Student: The target is a coiled coil domain-containing protein from Burkholderiales, possibly just one domain of it: MTARDTYVENMKLELDKLNDQLAALEAKAAHARQEAHEQYEQELTKLRAHARDALVKFEELTASGEASWHQWVSDMDRMRDAFIQSFHDAKSRL

The starting binder is a nanobody: QVQLVESGGGLVQPGGSLRLSCAASGSTVDIRVMGWYRQAPGEQRESVASMLSSGREIYADSVKGRFTISRDNAKNTVALQMNSLKPEDTAVYYCHALAKDGFRIDTYWGQGTQVTVSS

A model of the two together, with the target as the first chain:
């Protein structure tokens, strides 16, 4: 297993974990009292955007070859970290 | 669950051409990337060509100018036109898909089709 394959697999596992947390929050929002719905949607909108951005970068990473994949690592890490941070921010506001 | 079915492999002389095709079937999911990997005996599997959800095409340096990927999003099929084939292109070619099913990122692989470039 190459360094690229290891990074890609680990990043997929991290993104799966974050997307599972997003799914749990979506489910929580669906059962929230009506007065909380707008606050949940504001936070979910931000989280969904981060999830989308991370997915787009992951697409580019997985399509990259062994010689070129390193150029995407900084952006991929940044997108993953931003996704993580958005959950911390959402938790503080909800 | 997505199933990927490849076709079009075979034996060809150096300088020849082959066209691989891959169709995705099964449950309806958001297929984001479709593409091709290959693996020669004793070597690691490598990315050959991919069509991203944006329509961007990405190729391995070793195949640029010789291989062309195309995708039919309505049918969830991808094709790889391989021209000017060399013995070094001999490998099992695997269709690959990256999909979003609800909140998860899923990857799918075909069973592979043999491409042999030999005199």
């Amino acid at each position: 297993m190459t360094a690229r394959d290891t990074y890609v697999e680990n990043m997929k596992l991290e993104l799966d974990k974050l997307n599972d947390q997003l799914a749990a929050l979506e489910a929580k929002a669906a059962h929230a009292r009506q007065e909380a719905h707008e606050q949940y949607e504001q936070e979910l909108t931000k989280l969904r955007a981060h999830a989308r951005d991370a997915l787009v970068k992951f697409e580019e990473l997985t399509a990259s070859g062994e010689a070129s994949w390193h150029q995407w690592v900084s952006d991929m890490d940044r997108m993953r970290d931003a996704f993580i941070q958005s959950f911390h921010d959402a938790k503080s506001r909800l | 669950q997505v199933q990927l079915v490849e076709s079009g492999g075979g034996l060809v002389q150096p300088g020849g051409s082959l066209r691989l095709s891959c169709a995705a079937s099964g449950s309806t999911v958001d297929i984001r990337v479709m593409g091709w990997y290959r693996q020669a005996p004793g070597e690691q599997r490598e990315s050959v060509a991919s069509m991203l959800s944006s329509g961007r095409e990405i190729y391995a340096d070793s195949v640029k100018g010789r291989f062309t990927i195309s995708r039919d999003n309505a049918k969830n099929t991808v094709a790889l036109q391989m021209n000017s084939l060399k013995p070094e292109d001999t490998a099992v070619y695997y269709c690959h898909a990256l999909a979003k099913d609800g909140f998860r990122i899923d990857t799918y692989w075909g069973q592979g089709t043999q491409v042999t470039v030999s005199s």

Where do they meet?

Tutor: Mostly on target helices, around K12 to E26 and L55 to A63. The binder uses all three CDR loops and some framework. Both chains are numbered sequentially, without antibody numbering. Every structure and change in binding here is computed, not measured.

Student: In the binder's CDR3, I105 lies against the target's L15, L55 and F58, and its backbone hydrogen-bonds to K12. Which way does I105F shift affinity?

Tutor: Downward; affinity likely drops. F105 keeps those partners and adds a backbone bond to D16, so the contacts don't explain it. Perhaps a rigid ring fits this hydrophobic patch less well.

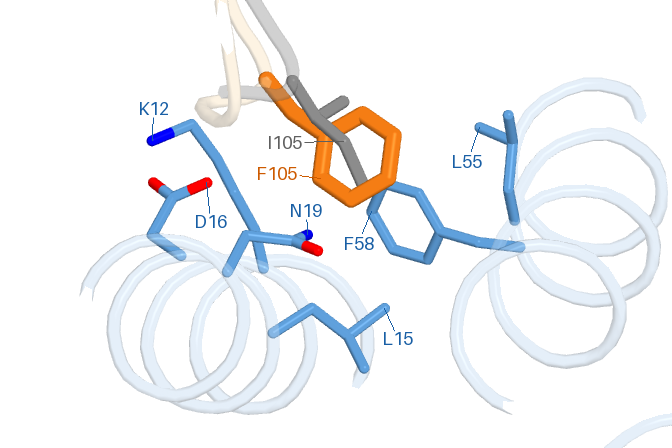
I105F near the target's L15, L55 and F58, with the old side chain gray, the new one orange and target residues blue. Here and below, any dashes link polar atoms that lie close in one sampled model; the discussion ignores those that don't recur across predictions.

Student: R32 in CDR1 touches the target's L55 and salt-bridges E59, while S50 in CDR2 meets A63. Could R32K with S50I weaken the interaction?

Tutor: Yes, it likely weakens it greatly, and no reliable bound structure emerges. Lysine may not reproduce arginine's bridge, or isoleucine may crowd A63; the pair hides which.

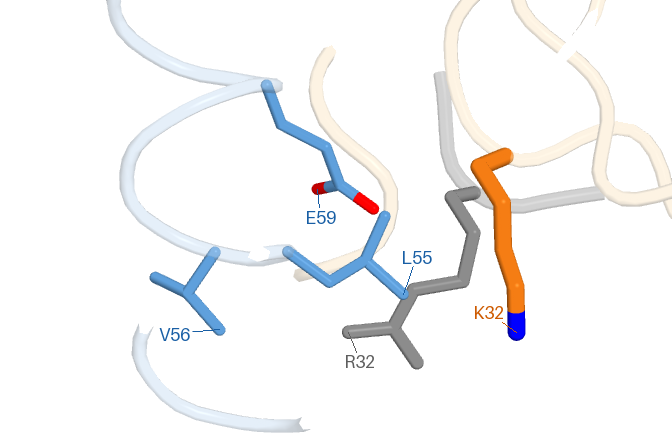
R32K near the target's L55, V56 and E59.

Student: I58 in CDR2 also rests on the target's A63. What happens with I58M plus I105D, at that hydrophobic patch?

Tutor: Binding probably deteriorates sharply, and the binder cannot be placed with confidence. Burying aspartate's charge among hydrophobic residues is a plausible cause, though M58 may contribute.

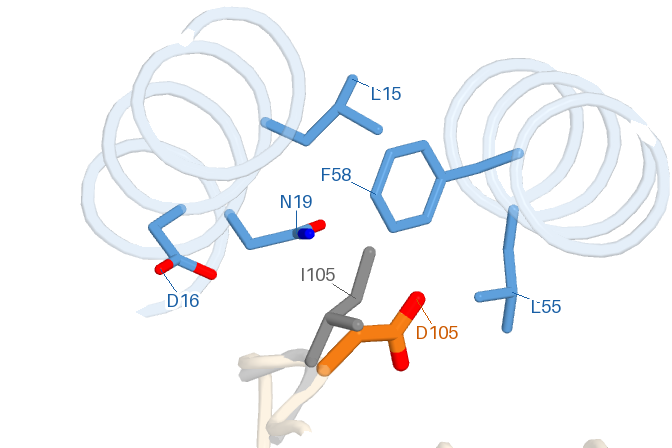
I105D near the target's L15, L55 and F58, with the variant laid onto the earlier design's pose.

Student: Suppose the current lead, still the starting design, acquires only I58L at that A63 contact. Where does binding move?

Tutor: Probably nowhere; it stays about flat. L58 only grazes A63, while the binder's R104 gains a salt bridge to D16. A similar hydrophobic residue seems tolerated, but it isn't kept.

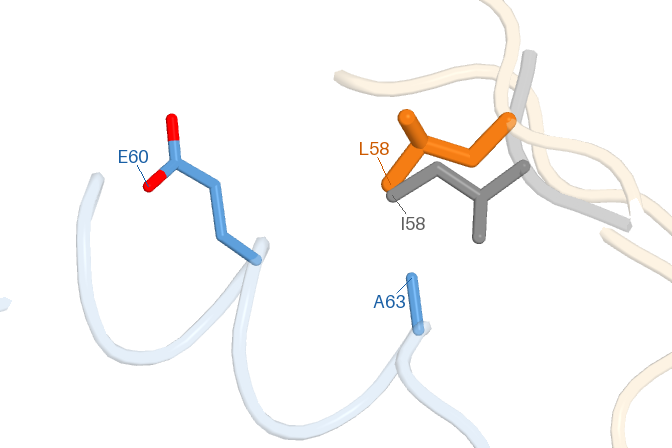
I58L near the target's E60 and A63.

Student: L52 in CDR2 touches the target's E60. F103 in CDR3 covers N19, L22, A23 and E26, with a backbone bond to N19. Would L52I with F103Y tighten or loosen the grip?

Tutor: Tighten it, by prediction, so this becomes the current lead. I52 reaches both E59 and E60, Y103 gives up E26 and the backbone bond, and I105 gains a backbone bond to D16. Isoleucine's branching may fit better, but neither swap can be credited alone.

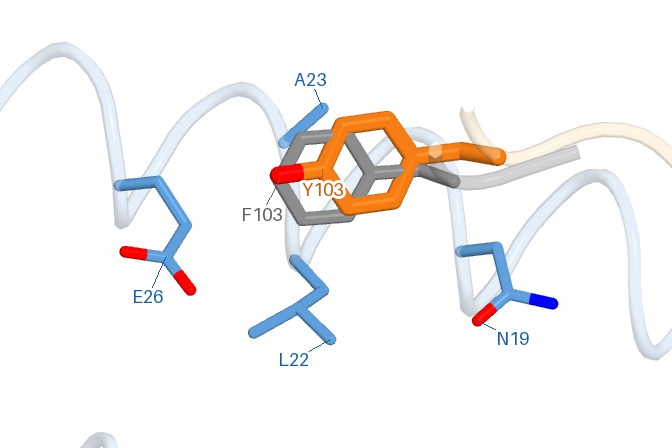
F103Y near the target's N19, L22, A23 and E26.

Student: K100 in CDR3 just brushes the target's L55. Does K100L improve affinity?

Tutor: Yes, predicted affinity improves, and the swap is kept. L100 still only brushes L55, but Y103 regains the backbone bond to N19 and I105 settles against K12. Removing a charge beside hydrophobic surface may help the loop sit.

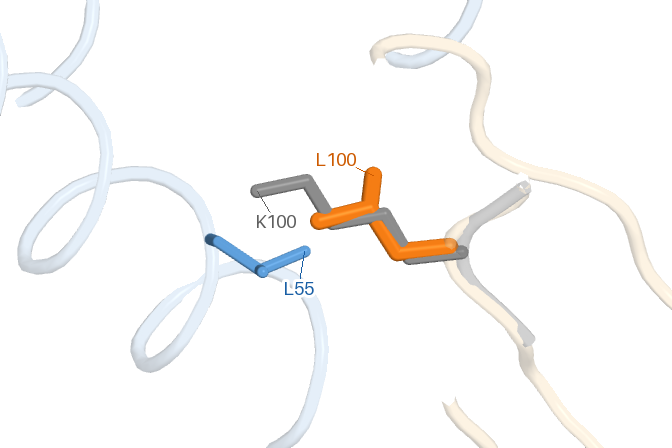
K100L near the target's L55.

Student: L98 in CDR3 rests against the target's F58 and T62. Which way does L98F shift affinity?

Tutor: Likely downward. F98 keeps F58 and reaches L55 and E59, but leaves T62. The larger ring may have to sit differently from leucine.

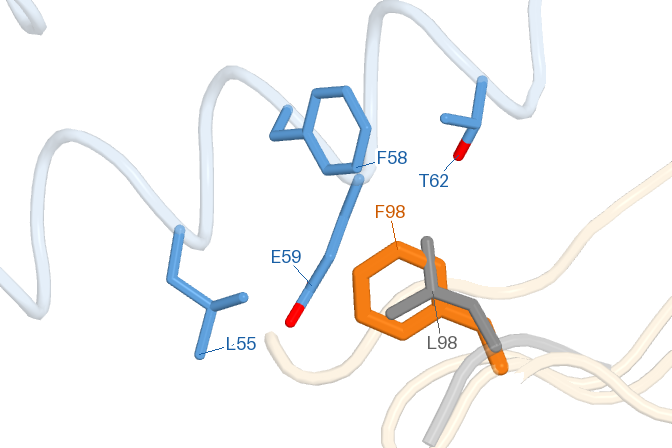
L98F near the target's L55, F58, E59 and T62.

Student: I52 lies against the target's E59 and E60. Could I52R weaken the interaction?

Tutor: Yes, likely by a lot, and the model finds no dependable arrangement. Arginine looks attractive beside glutamates, but this spot may need compact packing against their carbon stems more than opposite charge.

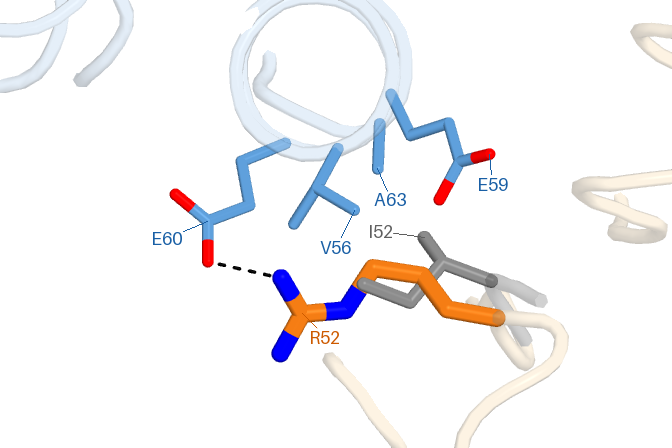
I52R near the target's V56, E59, E60 and A63.

Student: Y103 touches the target's N19, L22 and A23, while T107, also in CDR3, has no lasting contact. What happens with Y103P and T107F?

Tutor: Binding probably improves, and both join the current lead. P103 stays against N19 and A23, F107 reaches K12, F58 and T62, and L100 presses closer to L55. The ring may extend the hydrophobic contact and proline may stiffen the loop, though their shares are unknown.

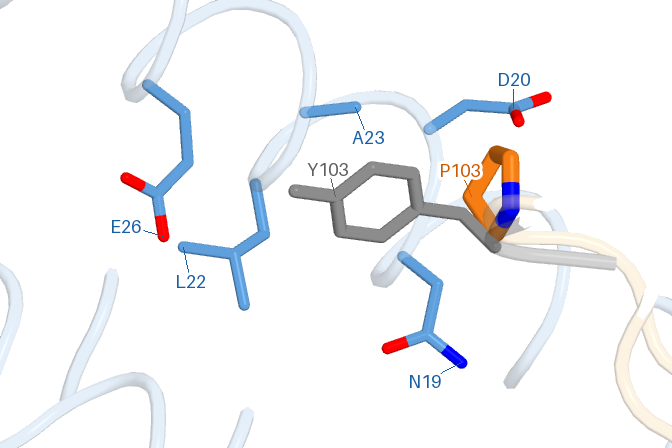
Y103P near the target's N19, D20, L22, A23 and E26.

Student: S50 still meets the target's A63, and I105 the patch around L15. If the current lead acquires S50D and I105D, where does binding move?

Tutor: Far downward, most likely, with no trustworthy complex. Both put charge against nonpolar surface. I105D recurs, which makes it a suspect, but again it has a companion.

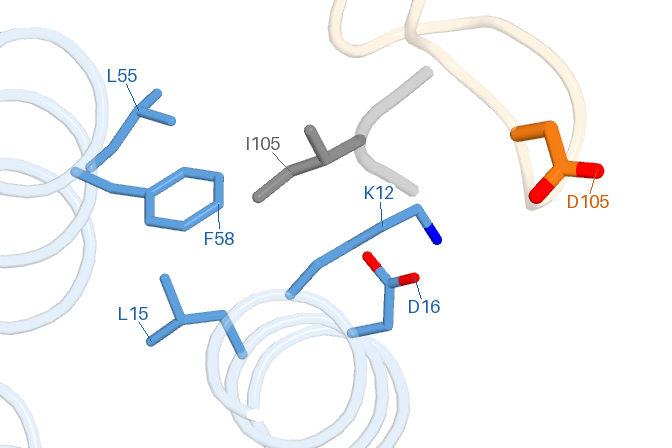
I105D near the target's K12, L15, D16, L55 and F58, with the variant laid onto the earlier design's pose.

Student: G102 in CDR3 makes no steady contact. Would G102Y tighten or loosen the grip?

Tutor: Likely tighten it, and it is carried forward. Y102 lies along the target's N19, A23 and E26, hydrogen-bonding to E26 and the backbone of A23, while P103 picks up D20. A ring with a hydroxyl apparently suits this partly polar surface, which glycine left unused.

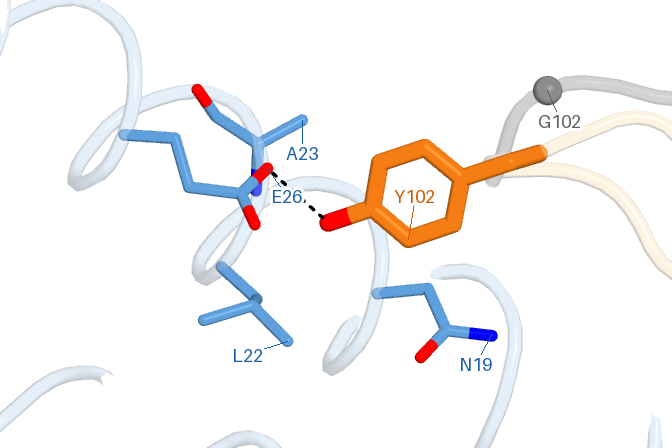
G102Y near the target's N19, L22, A23 and E26.

Student: Y102 now holds those contacts, and L100 lightly touches the target's N19 and L55. Does L100W with Y102T improve affinity?

Tutor: No, predicted affinity drops steeply. W100 contacts N19 and L55 more fully, but T102 loses hold of the target. Threonine is probably too short, although tryptophan's bulk could also cost something.

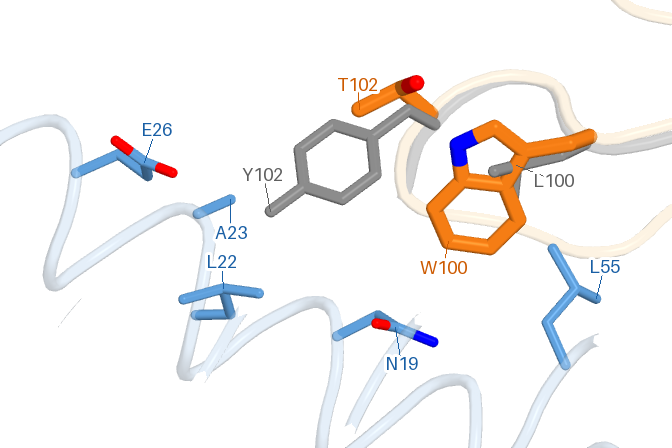
Y102T and L100W near the target's N19, A23, E26 and L55.

Student: Back to I52, against the target's E59 and E60. Which way does I52Y shift affinity?

Tutor: Likely far downward. Y52 keeps only E60. The binder's S53 loses its hydrogen bonds to E59 and I58 leaves A63, although L98 gains E59. The ring seems to displace CDR2.

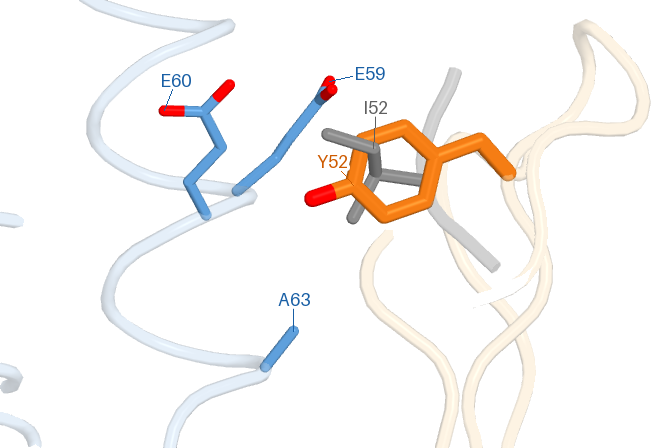
I52Y near the target's E59, E60 and A63.

Student: Y102 bonds to the target's A23 and E26, and I105 contacts K12, L15, L55 and F58. Could Y102N with I105Y weaken the interaction?

Tutor: Yes, it likely weakens it greatly. N102 makes no lasting contact, while Y105 keeps isoleucine's partners. Elsewhere I52 loses E60, and L98 trades T62 for E59. Both the shorter reach at 102 and a ring at 105 could be responsible.

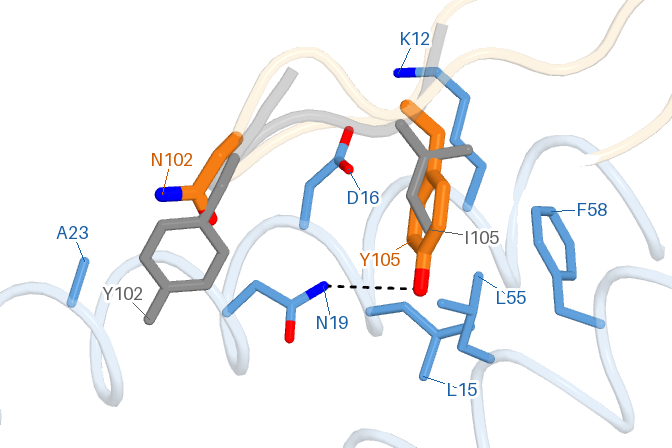
I105Y and Y102N near the target's L15, N19, A23, L55 and F58.

Student: S53 in CDR2 hydrogen-bonds to the target's E59 through both side chain and backbone. What happens with S53N?

Tutor: Binding probably deteriorates. N53 hardly reaches E59, Y102 packs less against E26, and I105 loses L55. Asparagine is polar too, but serine's short hydroxyl seems better placed for that carboxylate.

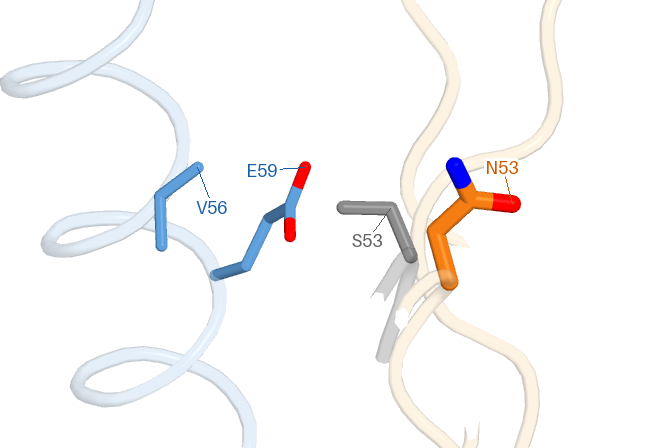
S53N near the target's V56 and E59.

Student: R32 still touches the target's L55 and bridges E59, and I58 rests on A63. Suppose the current lead acquires R32S and I58W?

Tutor: Binding most likely falls a long way. S32 hydrogen-bonds to E59 but loses the salt bridge and L55, while W58 shifts to G65. The binder's S47 and S53 lose bonds to A63 and E59, and I52 leaves E60. Lost charge, added bulk or both may unseat this side.

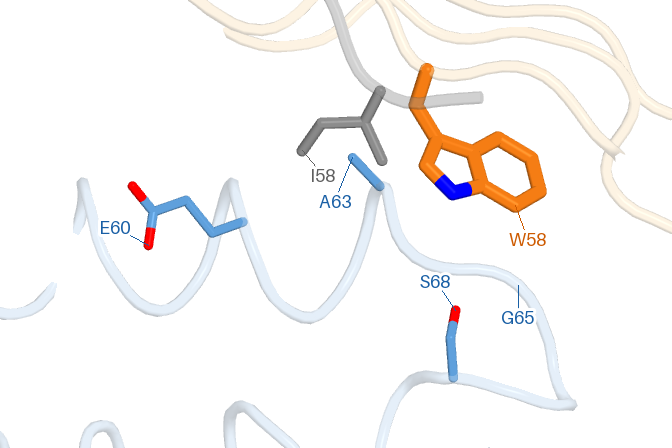
I58W near the target's E60, A63, G65 and S68.

Student: R104 in CDR3 touches the target's D16 and salt-bridges D20, next to I105 on its hydrophobic patch. Would R104L with I105T tighten or loosen the grip?

Tutor: Loosen it greatly, by prediction. L104 keeps D16 but cannot bridge D20. T105 keeps its backbone bonds and adds a hydrogen bond to D16, yet abandons the patch, and Y102 loses N19 and its E26 bond. The new bond probably cannot repay those combined losses.

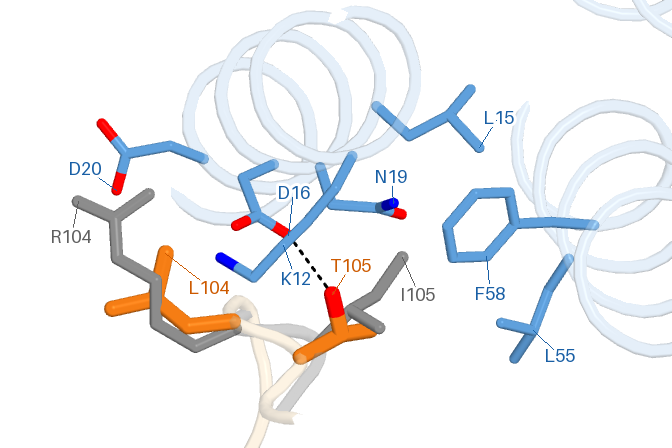
I105T and R104L near the target's L15, D16, D20, L55 and F58.

Student: V33 in CDR1 leans on the target's E59. Does V33A improve affinity?

Tutor: No, predicted affinity is about steady, so valine stays. A33 loses the contact, but the binder's L98 picks up E59 and Q44 touches T2, which may compensate.

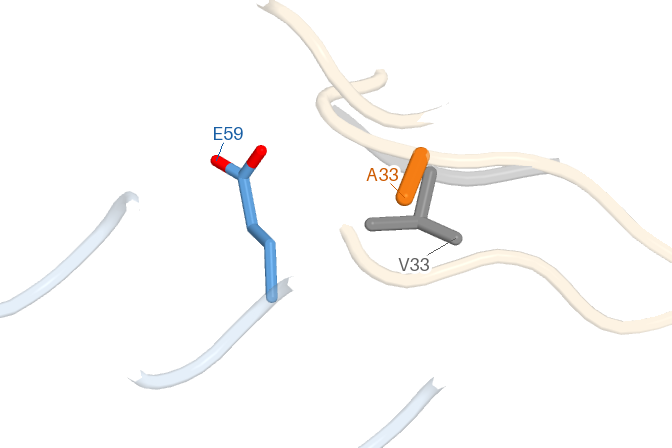
V33A near the target's E59.

Student: Which way does affinity shift with I52N, at the contact with the target's E59 and E60?

Tutor: Likely far downward. N52 only skims E59, S53 loses its backbone bond there, and Y102 packs less against E26. Asparagine is near isoleucine's size, so nonpolar character and shape seem to matter too.

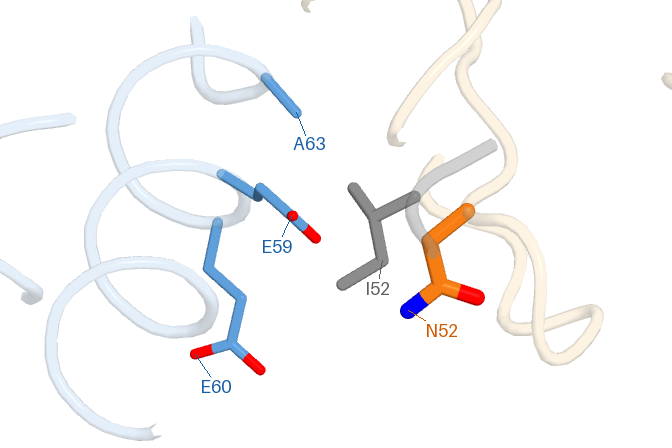
I52N near the target's E59, E60 and A63.

Student: Which design comes out best overall?

Tutor: The one carrying L52I, K100L, G102Y, F103P and T107F. It is predicted to bind far better than the start, with a confidently modelled interface: QVQLVESGGGLVQPGGSLRLSCAASGSTVDIRVMGWYRQAPGEQRESVASMISSGREIYADSVKGRFTISRDNAKNTVALQMNSLKPEDTAVYYCHALALDYPRIDFYWGQGTQVTVSS

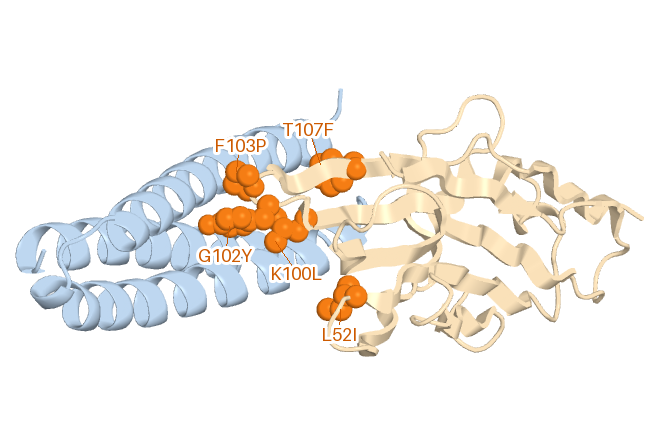
The whole final complex, with the target pale blue, the binder pale orange and side chains that differ from the start as orange spheres.

Student: So what does this target want from a binder?

Tutor: The predictions favor hydrophobic CDR3 side chains around the target's L15, L55, F58 and T62: leucine at 98 and 100, isoleucine at 105 and, from a paired swap, phenylalanine at 107. They favor tyrosine at 102 to reach A23 and E26, with proline accommodated beside it.

Around the target's E59 and E60, they favor compact, nonpolar isoleucine at 52 and serine's small hydroxyl at 53. The best design also keeps R32, R56 and R104 salt-bridged to E59, E60 and D20, and framework Y37 and S47 hydrogen-bonded to R4, T62 and A63, though none was changed alone. Modest swaps at 33 and 58 look tolerated.

The predictions argue against rings at 52, 98 and 105, and against charged or polar residues at 52. Less certainly, since these came in pairs, avoid charge or polarity at 105, shortening 102, and replacing S50 or the arginines at 32 and 104.